# Side-chain substitutions in a minibinder against an archaeal YbhB/YbcL protein

The target is an archaeal Raf kinase inhibitor-like protein of the YbhB/YbcL family, or possibly one domain of it. The site is built mostly from loops, with a few strand residues, and the binder is a helical miniprotein of 87 residues. All structures and binding effects described here are predicted by computation, and none is measured experimentally.

Target sequence: MKLKSKDFEDNSNIPSEFTCDGRDVSPQLSWEDVPAETKSFALSVTDPDAPMGTWIHWLVHDIPKDIRTVEQGGLPEGAKQVENDFRMKEYGGPCPPSGTHRYIFTVYALDVEHLEGVNKRNFFDKVREHTLDKAVLKGLYKRK

Starting binder sequence: QSSDFAELLRDIVSEIMEFLRQIGENPEMQDETAEFMAEQFRRMLTRLRRKLAAAHDSAGSKELSAEIDALREMLEKLRARLRRRSH

Computed backbone of the complex, before any changes:
């Protein structure tokens, strides 16, 4: 699998529009080279450089198997969001207190159509149990 | 509903109070970590404020909005102090 965005390149700066310094909306995402057995997708956004340990910015599952694109600020029909470290289900953008942080966008191709009983604490375990393949897109952000 | 927003606000306040307790009792907590958390709590309150405004709610909404605004201001003052100390 490959994960891309039309809004930023891998290992490149995330535009401020998708961060706390702008409109704080999710960037466009698209993926390709999907396993034939795929029945759904999950999506995560994390900051591994947060001073308290990994900070969860966005968790999504039950993305239908025919979907290959998520639009800016959008969510595919049928997809479900999970509460993140902001205590909300929506995407929260980059907002590092200092320095440049990495923001890891990951798409997971899953062998099940739906995940049940998903919360922030079990998301990665449940997703890993069903992952056929995954792809990573890394964004960078530094506040001025 | 305003009762749902009040419950969410109470949950956020509970975490803020625990965070403030940790700052006071834990000399190991770095100013950068405390600054990060103060900003994230402020963002949580900002999002709640927006949802409350969009819900077209009653007089209870005005009291919740005032409480949210006071907490956001307190957290901004705390964040500013922590930033000055770390520089």
């Amino acid at each position: 699998m490959k994960l891309k965005s039309k809004d930023f390149e891998d290992n490149s700066n995330i535009p401020s529009e998708f961060t706390c310094d702008g409109r704080d909306v999710s960037p466009q995402l698209s993926w390709e080279d999907v396993p034939a057995e795929t029945k759904s997708f999950a999506l995560s956004v994390t900051d591994p450089d947060a001073p308290m340990g990994t900070w969860i910015h966005w968790l999504v599952h039950d993305i239908p198997k025919d979907i290959r694109t998520v639009e800016q600020g959008g969510l595919p029909e049928g997809a479900k969001q999970v509460e993140n470290d902001f205590r909300m289900k929506e995407y929260g953008g980059p907002c590092p207190p200092s320095g440049t942080h990495r923001y890891i966008f990951t798409v997971y191709a899953l062998d099940v159509e739906h995940l049940e009983g998903v919360n922030k604490r079990n998301f990665f375990d449940k997703v890993r149990e069903h992952t056929l393949d995954k792809a990573v897109l890394k964004g960078l952000y530094k506040r001025k | 509903q305003s009762s749902d927003f009040a419950e969410l606000l109470r949950d956020i306040v509970s975490e803020i109070m625990e965070f403030l307790r940790q700052i006071g009792e834990n000399p190991e907590m770095q100013d950068e970590t405390a600054e990060f958390m103060a900003e994230q709590f402020r963002r949580m309150l900002t999002r709640l404020r927006r949802k409350l405004a969009a819900a077209h709610d009653s007089a209870g909404s005005k009291e919740l909005s005032a409480e949210i605004d006071a907490l956001r201001e307190m957290l901004e003052k705390l964040r500013a102090r922590l930033r000055r100390r770390s520089h």

On the target, A50, P51, M52, W55 and P97 form a nonpolar patch. A loop presents F86, R87 and M88, while D24 and E90 supply negative charge and R143 adds positive charge.

The starting binder lays helix 2 across this site. Its F36 and M37 rest on the nonpolar patch, and its M44 meets target F86 and R87. Salt bridges join binder E39 to target R143, binder R43 and R47 to target D24, and binder K51 to target E90. From helix 1, binder E15 pairs with target R87.

Each step mutates the best binder so far, called the reference, and is compared with it. The starting design is the first reference.

## Helix 2 and the loop before it

Step 1 introduces E35Q/R47K, and versus the reference this variant is probably the stronger binder. Both positions lie in helix 2. Binder E35 only grazes target P97, and Q35 has no lasting contact. Binder R47 forms a salt bridge with target D24, lies against M88 and donates a hydrogen bond to the Y91 backbone. K47 keeps all of these and adds a salt bridge to target E90, while binder K51 comes to rest on target M88.

A lysine shared between two carboxylates is a plausible source of the gain, but the mutations arrive together and neither can be credited alone. Both are carried forward.

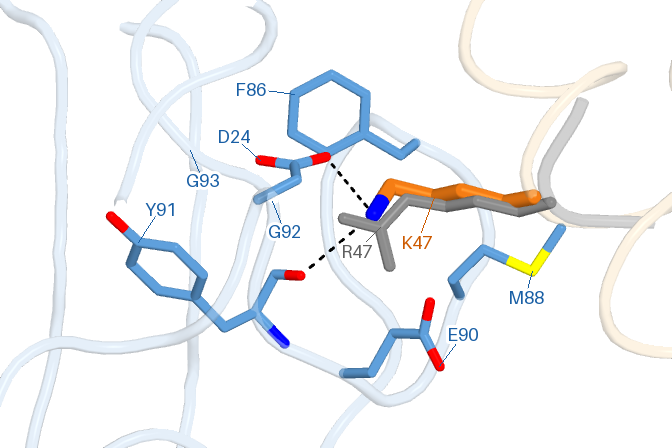
R47K with target D24, M88, E90 and Y91, showing the old side chain in gray, the new one in orange and target residues in blue. These views use one predicted model apiece and draw its polar contacts as dashes; the description keeps to bonds found in a majority of the models.

Step 2 makes P27G, which, per the model, probably leaves recognition of the target intact. Position 27 lies in a binder loop, where neither residue makes a persistent contact with the target. Glycine allows much more backbone freedom than proline, but that freedom appears to matter little here. The reference keeps P27.

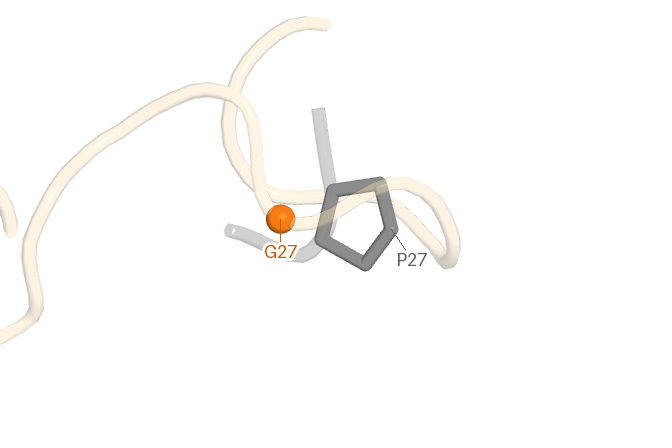
P27G in the binder, with no target residue near enough to be drawn.

## Helix 2 along the nonpolar surface

In step 3, the binder carrying T33A is computed to bind comparably to the reference. T33, early in helix 2, only brushes target P51 and M52, and alanine does the same. Binder E32 picks up a contact with target P97. The threonine hydroxyl and methyl groups seem to contribute little at this margin, and the mutation is not adopted.

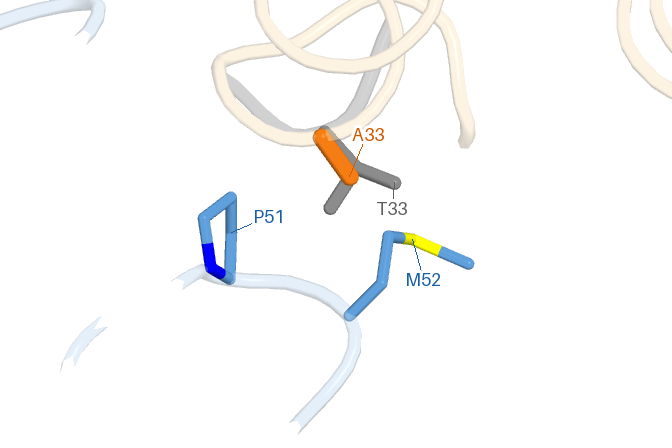
T33A beside target P51 and M52.

With F36K introduced in step 4, predicted affinity falls sharply. In the reference, the F36 ring projects from helix 2 onto target A50, P51, M52, W55 and P97. The lysine variant cannot be placed on the target with confidence, so its contacts are unknown. The likely cost is the loss of a broad, flat packing surface, compounded by a charge that this nonpolar patch is poorly suited to accommodate. F36 stays.

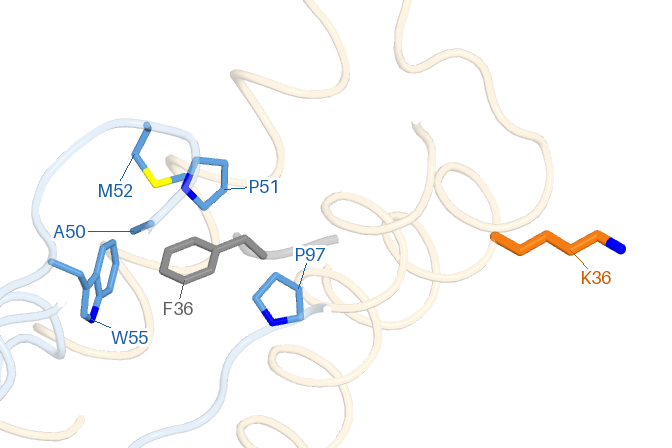
F36K, with the variant laid onto the earlier design's pose, among target A50, P51, M52, W55 and P97.

Step 5 makes M44V, which on this prediction would weaken binding. Binder M44, in helix 2, spans target W55 and F86, whereas valine touches only F86. The short, branched side chain presumably lacks the reach to cover both rings, and valine is also less suited to a helix. A new contact between binder T33 and target M52 does not make up the difference, and M44 is retained.

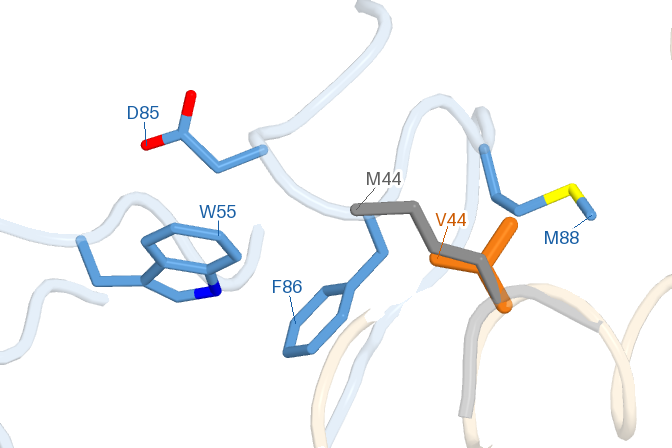
M44V with target W55, D85, F86 and M88.

In step 6, the F36Y variant is predicted to be a weaker binder than the reference. Tyrosine still lies against target A50, P51, W55 and P97 but loses M52. Elsewhere, binder T33 gains target M52 and binder K51 parts from target M88. The only chemical addition is a hydroxyl, which may shift the ring or be costly to shield from water in these surroundings. The reference is unchanged.

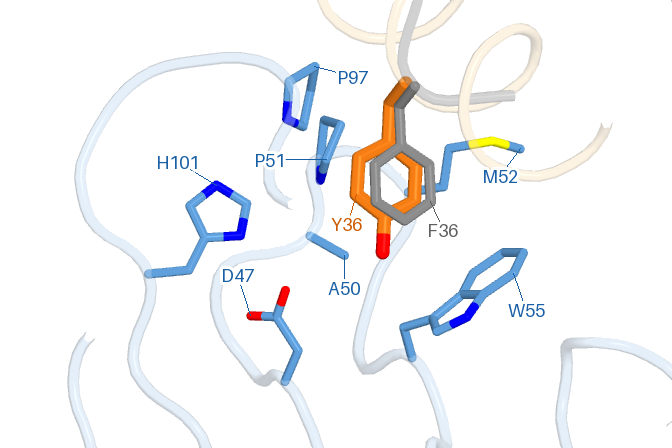
F36Y among target D47, A50, P51, M52, W55, P97 and H101.

Step 7 makes F36L, which, per the model, probably impairs recognition severely. No reliable bound arrangement emerges, so it is unclear which of the ring's contacts leucine could keep. Because leucine is nonpolar too, the result suggests that hydrophobicity alone is insufficient and that the patch around target W55 also needs reach and a matching shape. The mutation is discarded.

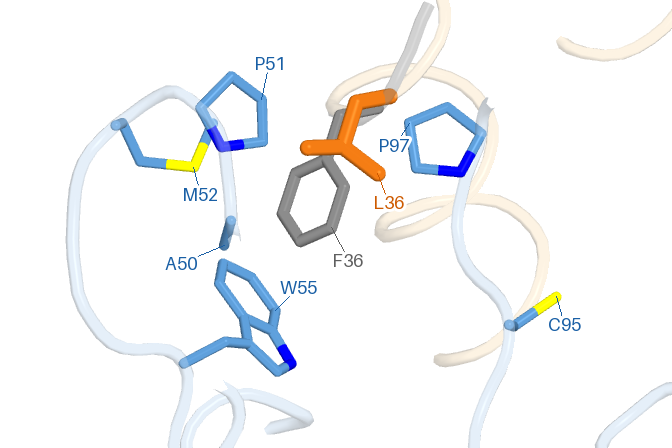
F36L, with the variant laid onto the earlier design's pose, among target A50, P51, M52, W55, C95 and P97.

In step 8, the binder carrying T33L is computed to bind less well than the reference. Leucine turns the glancing contact with target P51 and M52 into closer packing, and binder L48 settles on target M88. However, binder E15 loses its packing against target R87, and binder R42 comes near the like charge of target R143.

Since alanine is tolerated here, one reading is that extra bulk nudges the binder and disturbs distant interactions. More local contact need not improve the interface as a whole. T33 remains.

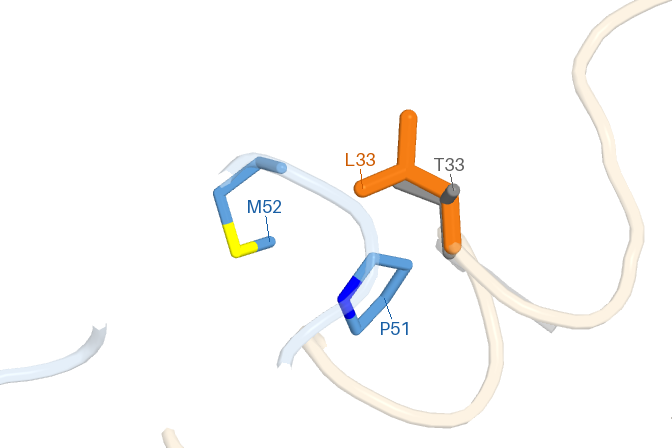
T33L beside target P51 and M52.

## Helices 1 and 2 around the target's F86–E90 loop

With L8G introduced in step 9, predicted affinity drops. Binder L8, in helix 1, lies against target M88, and glycine leaves no stable contact there. The mutation removes a nonpolar partner for the methionine and may also loosen the helix, two effects that this step cannot separate. The reference keeps L8.

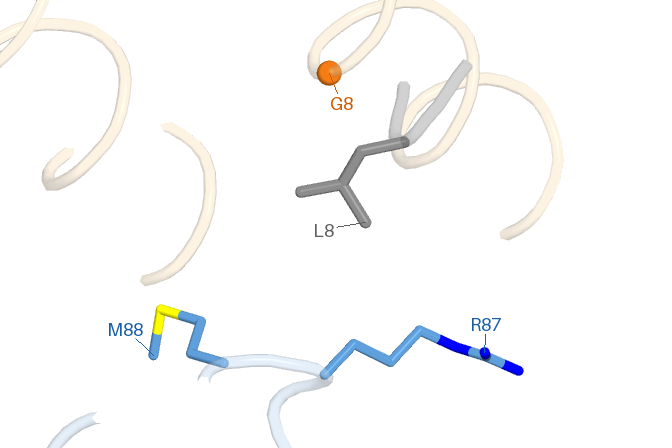
L8G with target R87 and M88.

Step 10 makes E15Q, which on this prediction would make binding weaker. Binder E15, also in helix 1, lies along target R87 and forms a salt bridge with it. Glutamine is similar in size but neutral, and it only skims the arginine. Binder M44 gains a contact with target R87, while binder E32 loses one with target P51. The loss of both the ion pair and the close packing is the likeliest cause, and the mutation is not kept.

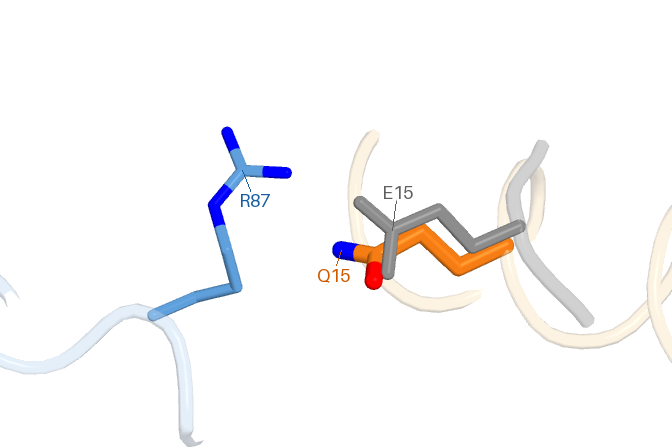
E15Q beside target R87.

In step 11, the E15K variant is predicted to be a far weaker binder than the reference. Lysine still lies against target R87 and forms a hydrogen bond to its backbone, but a positive charge now replaces the arginine's acidic partner. Binder M44 also loses target W55, and binder K51 loses target M88.

Repulsion and the lost packing probably outweigh both the new hydrogen bond and any relief from binder R79 moving away from target R143. The reference stands.

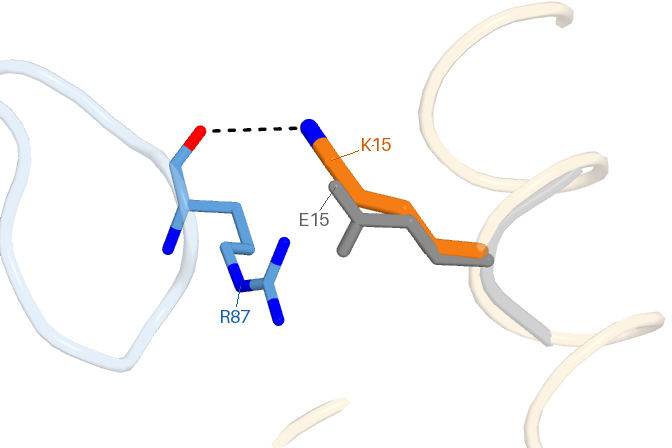
E15K beside target R87, with the old binder laid onto the new pose.

Step 12 makes K47Q in helix 2, and the model indicates that recognition is probably preserved. Glutamine stays against target M88 but gives up the salt bridges to D24 and E90 and the hydrogen bond to the Y91 backbone. Binder Q40 gains a hydrogen bond to the target C95 backbone, binder R42 approaches target R143, and binder K51 leaves target M88.

The contacts do not readily explain why so much can be lost at no clear cost. The result also cautions against attributing the gain in step 1 to the E90 salt bridge. K47 is retained.

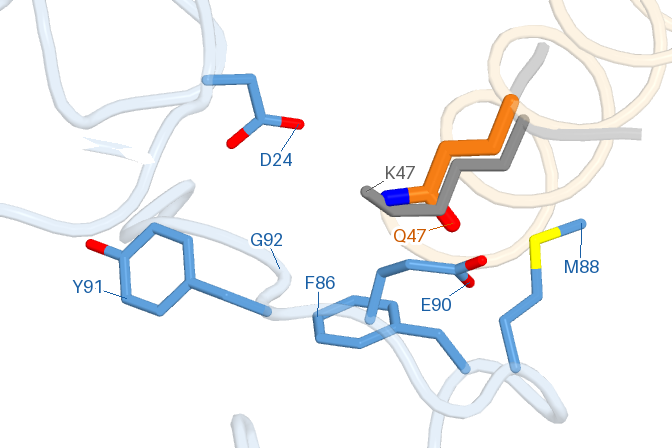
K47Q with target D24, M88, E90 and Y91.

In step 13, the binder carrying E15D is computed to bind more favorably than the reference. Aspartate keeps both the salt bridge and the packing with target R87, using a side chain one methylene shorter. New contacts form between binder D11 and target R87, binder T33 and target M52, and binder Q40 and target F86. The shorter acid may let the helices seat more closely while preserving the charge pair. D15 enters the reference.

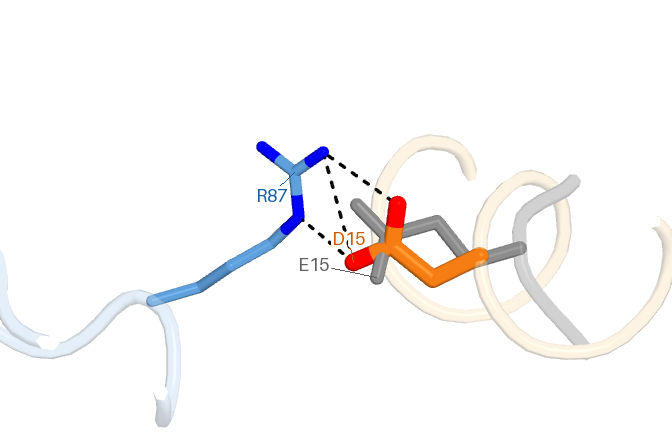
E15D beside target R87.

## Contacts near target W55, F86 and M88

With F36M introduced in step 14, predicted affinity declines. In the current reference, binder F36 reaches target H101 as well as A50, P51, M52, W55 and P97. Methionine keeps all but H101. Binder Q40 loses its hydrogen bond to the target C95 backbone, and binder E32 gains a contact with target P97.

A long, flexible, uncharged side chain can apparently follow the patch, which may be why the penalty is smaller than for leucine or lysine. It probably fills the space less completely than a phenyl ring, and F36 is kept.

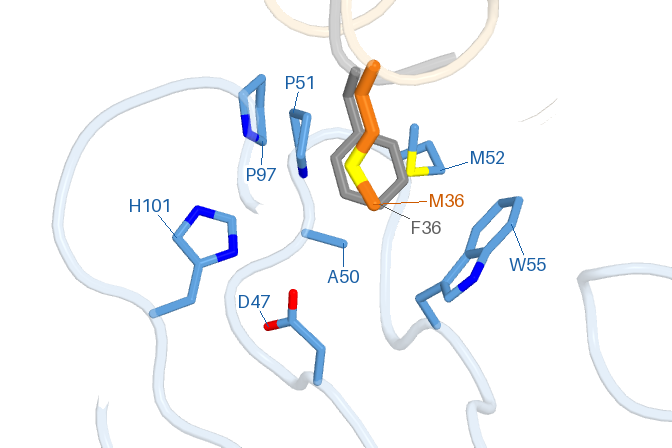
F36M among target D47, A50, P51, M52, W55, P97 and H101.

Step 15 makes L48F, which is expected to weaken binding. This helix 2 position has only marginal contact with target M88 as either leucine or phenylalanine, so the larger ring adds no useful packing. Meanwhile, binder M44 loses target W55 and gains R87. That displacement may account for the result, since position 44 also loses W55 in the M44V variant. L48 stays.

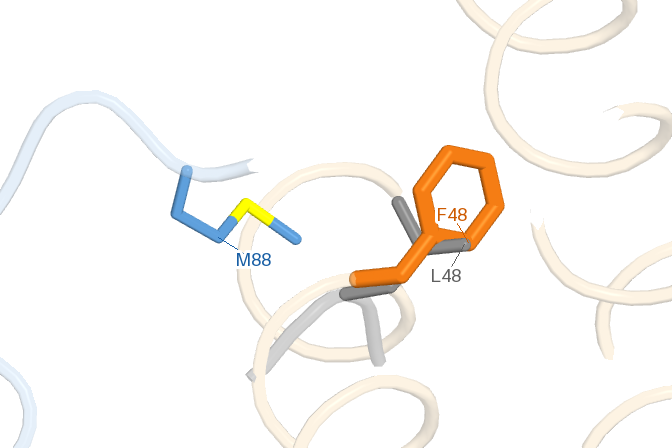
L48F beside target M88.

In step 16, the D15W variant is predicted to be a stronger binder than the reference. Tryptophan forfeits the salt bridge but lies against both target F86 and R87. Along helix 2, binder E39 gains target P97, binder R43 gains target G92, and binder K47 adds a hydrogen bond to the target D24 backbone. Binder D11, T33 and Q40 lose contacts with target R87, M52 and W55, respectively.

An indole can pack against a phenyl ring and offer an electron-rich face to an arginine, although a cation–π interaction here is only an inference. Position 15 thus seems to have two ways of engaging this loop, through an acid or through a broad aromatic surface. W15 is carried forward.

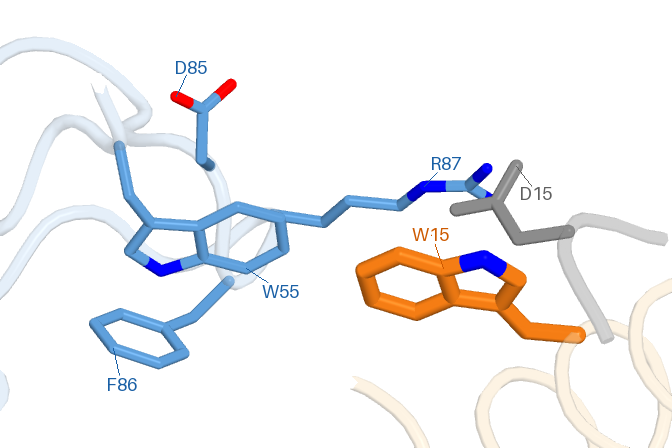
D15W with target W55, D85, F86 and R87.

Step 17 makes W15L, which, per the model, probably impairs recognition. Leucine still touches target R87 but no longer reaches F86. Binder K47 loses its packing and backbone hydrogen bond with target D24 while gaining M88, and binder Q40 regains target W55. The advantage of tryptophan therefore appears to depend on its size or aromatic character, which a smaller aliphatic group cannot supply. The reference keeps W15.

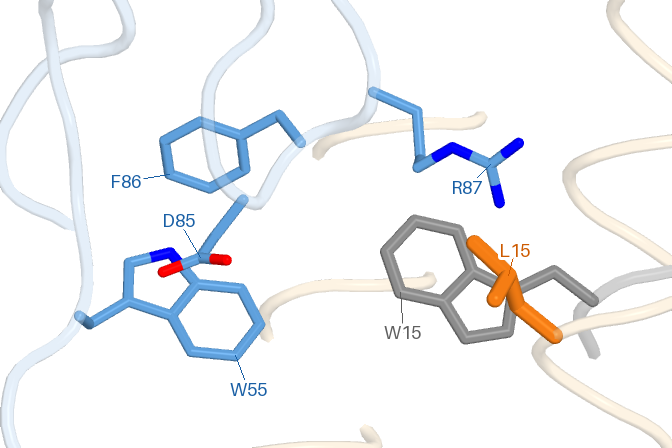
W15L with target W55, D85, F86 and R87.

## The binder's C-terminus

In step 18, the binder carrying H87Q is computed to bind about as well as the reference. This is the binder's terminal residue, and neither histidine nor glutamine holds any regular contact with the target. A neutral outcome is consistent with a polar exchange outside the interface, and the mutation is not adopted.

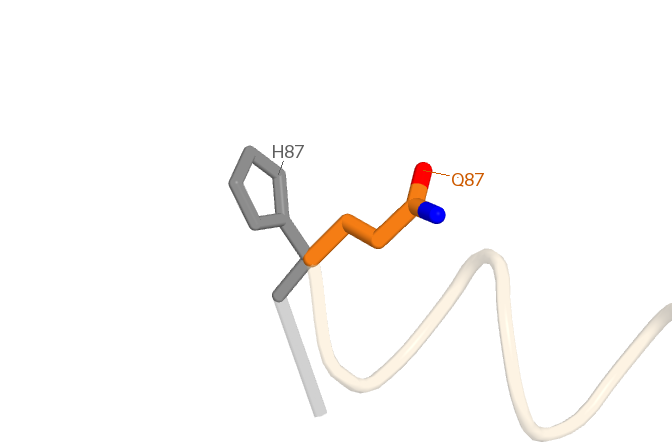
H87Q in the binder, with no target residue near enough to be drawn.

## The interface as a whole

The best design is the one from step 16. It differs from the start by E15W/E35Q/R47K, with position 15 passing through aspartate on the way. It is predicted to bind far better than the starting design, and its interface is modelled with confidence.

Final binder sequence: QSSDFAELLRDIVSWIMEFLRQIGENPEMQDETAQFMAEQFRRMLTKLRRKLAAAHDSAGSKELSAEIDALREMLEKLRARLRRRSH

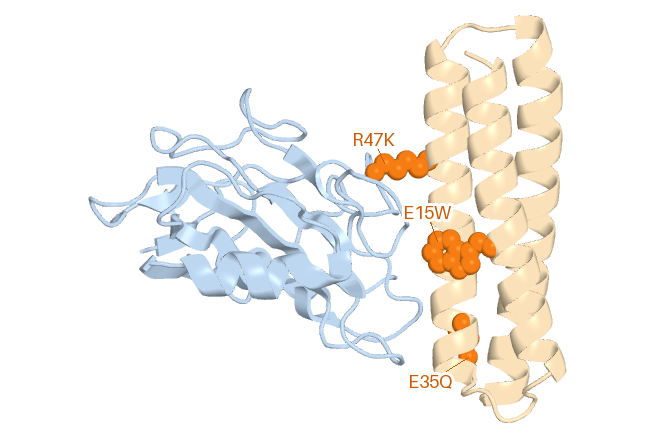
The final complex, with the target in pale blue, the binder in pale orange and the side chains that differ from the start as orange spheres.

The predictions favor phenylalanine at binder position 36, against target A50, P51, M52, W55 and P97. Tyrosine and methionine are poorer there, and leucine and lysine much poorer. At position 15 they favor tryptophan spanning target F86 and R87, with an acid as an alternative and aspartate ahead of glutamate. They also favor leucine over glycine at position 8, against target M88, and methionine over valine at position 44, against target F86.

Polar contacts surround these residues in the final model. Binder R43 pairs with target D24, binder K47 with D24 and E90, binder K51 with E90, and binder E39 with R143. Of these binder positions only 47 is varied, and it tolerates glutamine, so the value of each salt bridge remains uncertain.

The predictions argue against glutamine, leucine and especially a positive charge at binder position 15, and against added bulk at the marginal positions 33 and 48. The substitutions at positions 27 and 87, away from the target, make no clear difference. Overall, predicted binding is best served by well-fitted aromatic side chains at positions 15 and 36, supported by nonpolar packing from positions 8 and 44.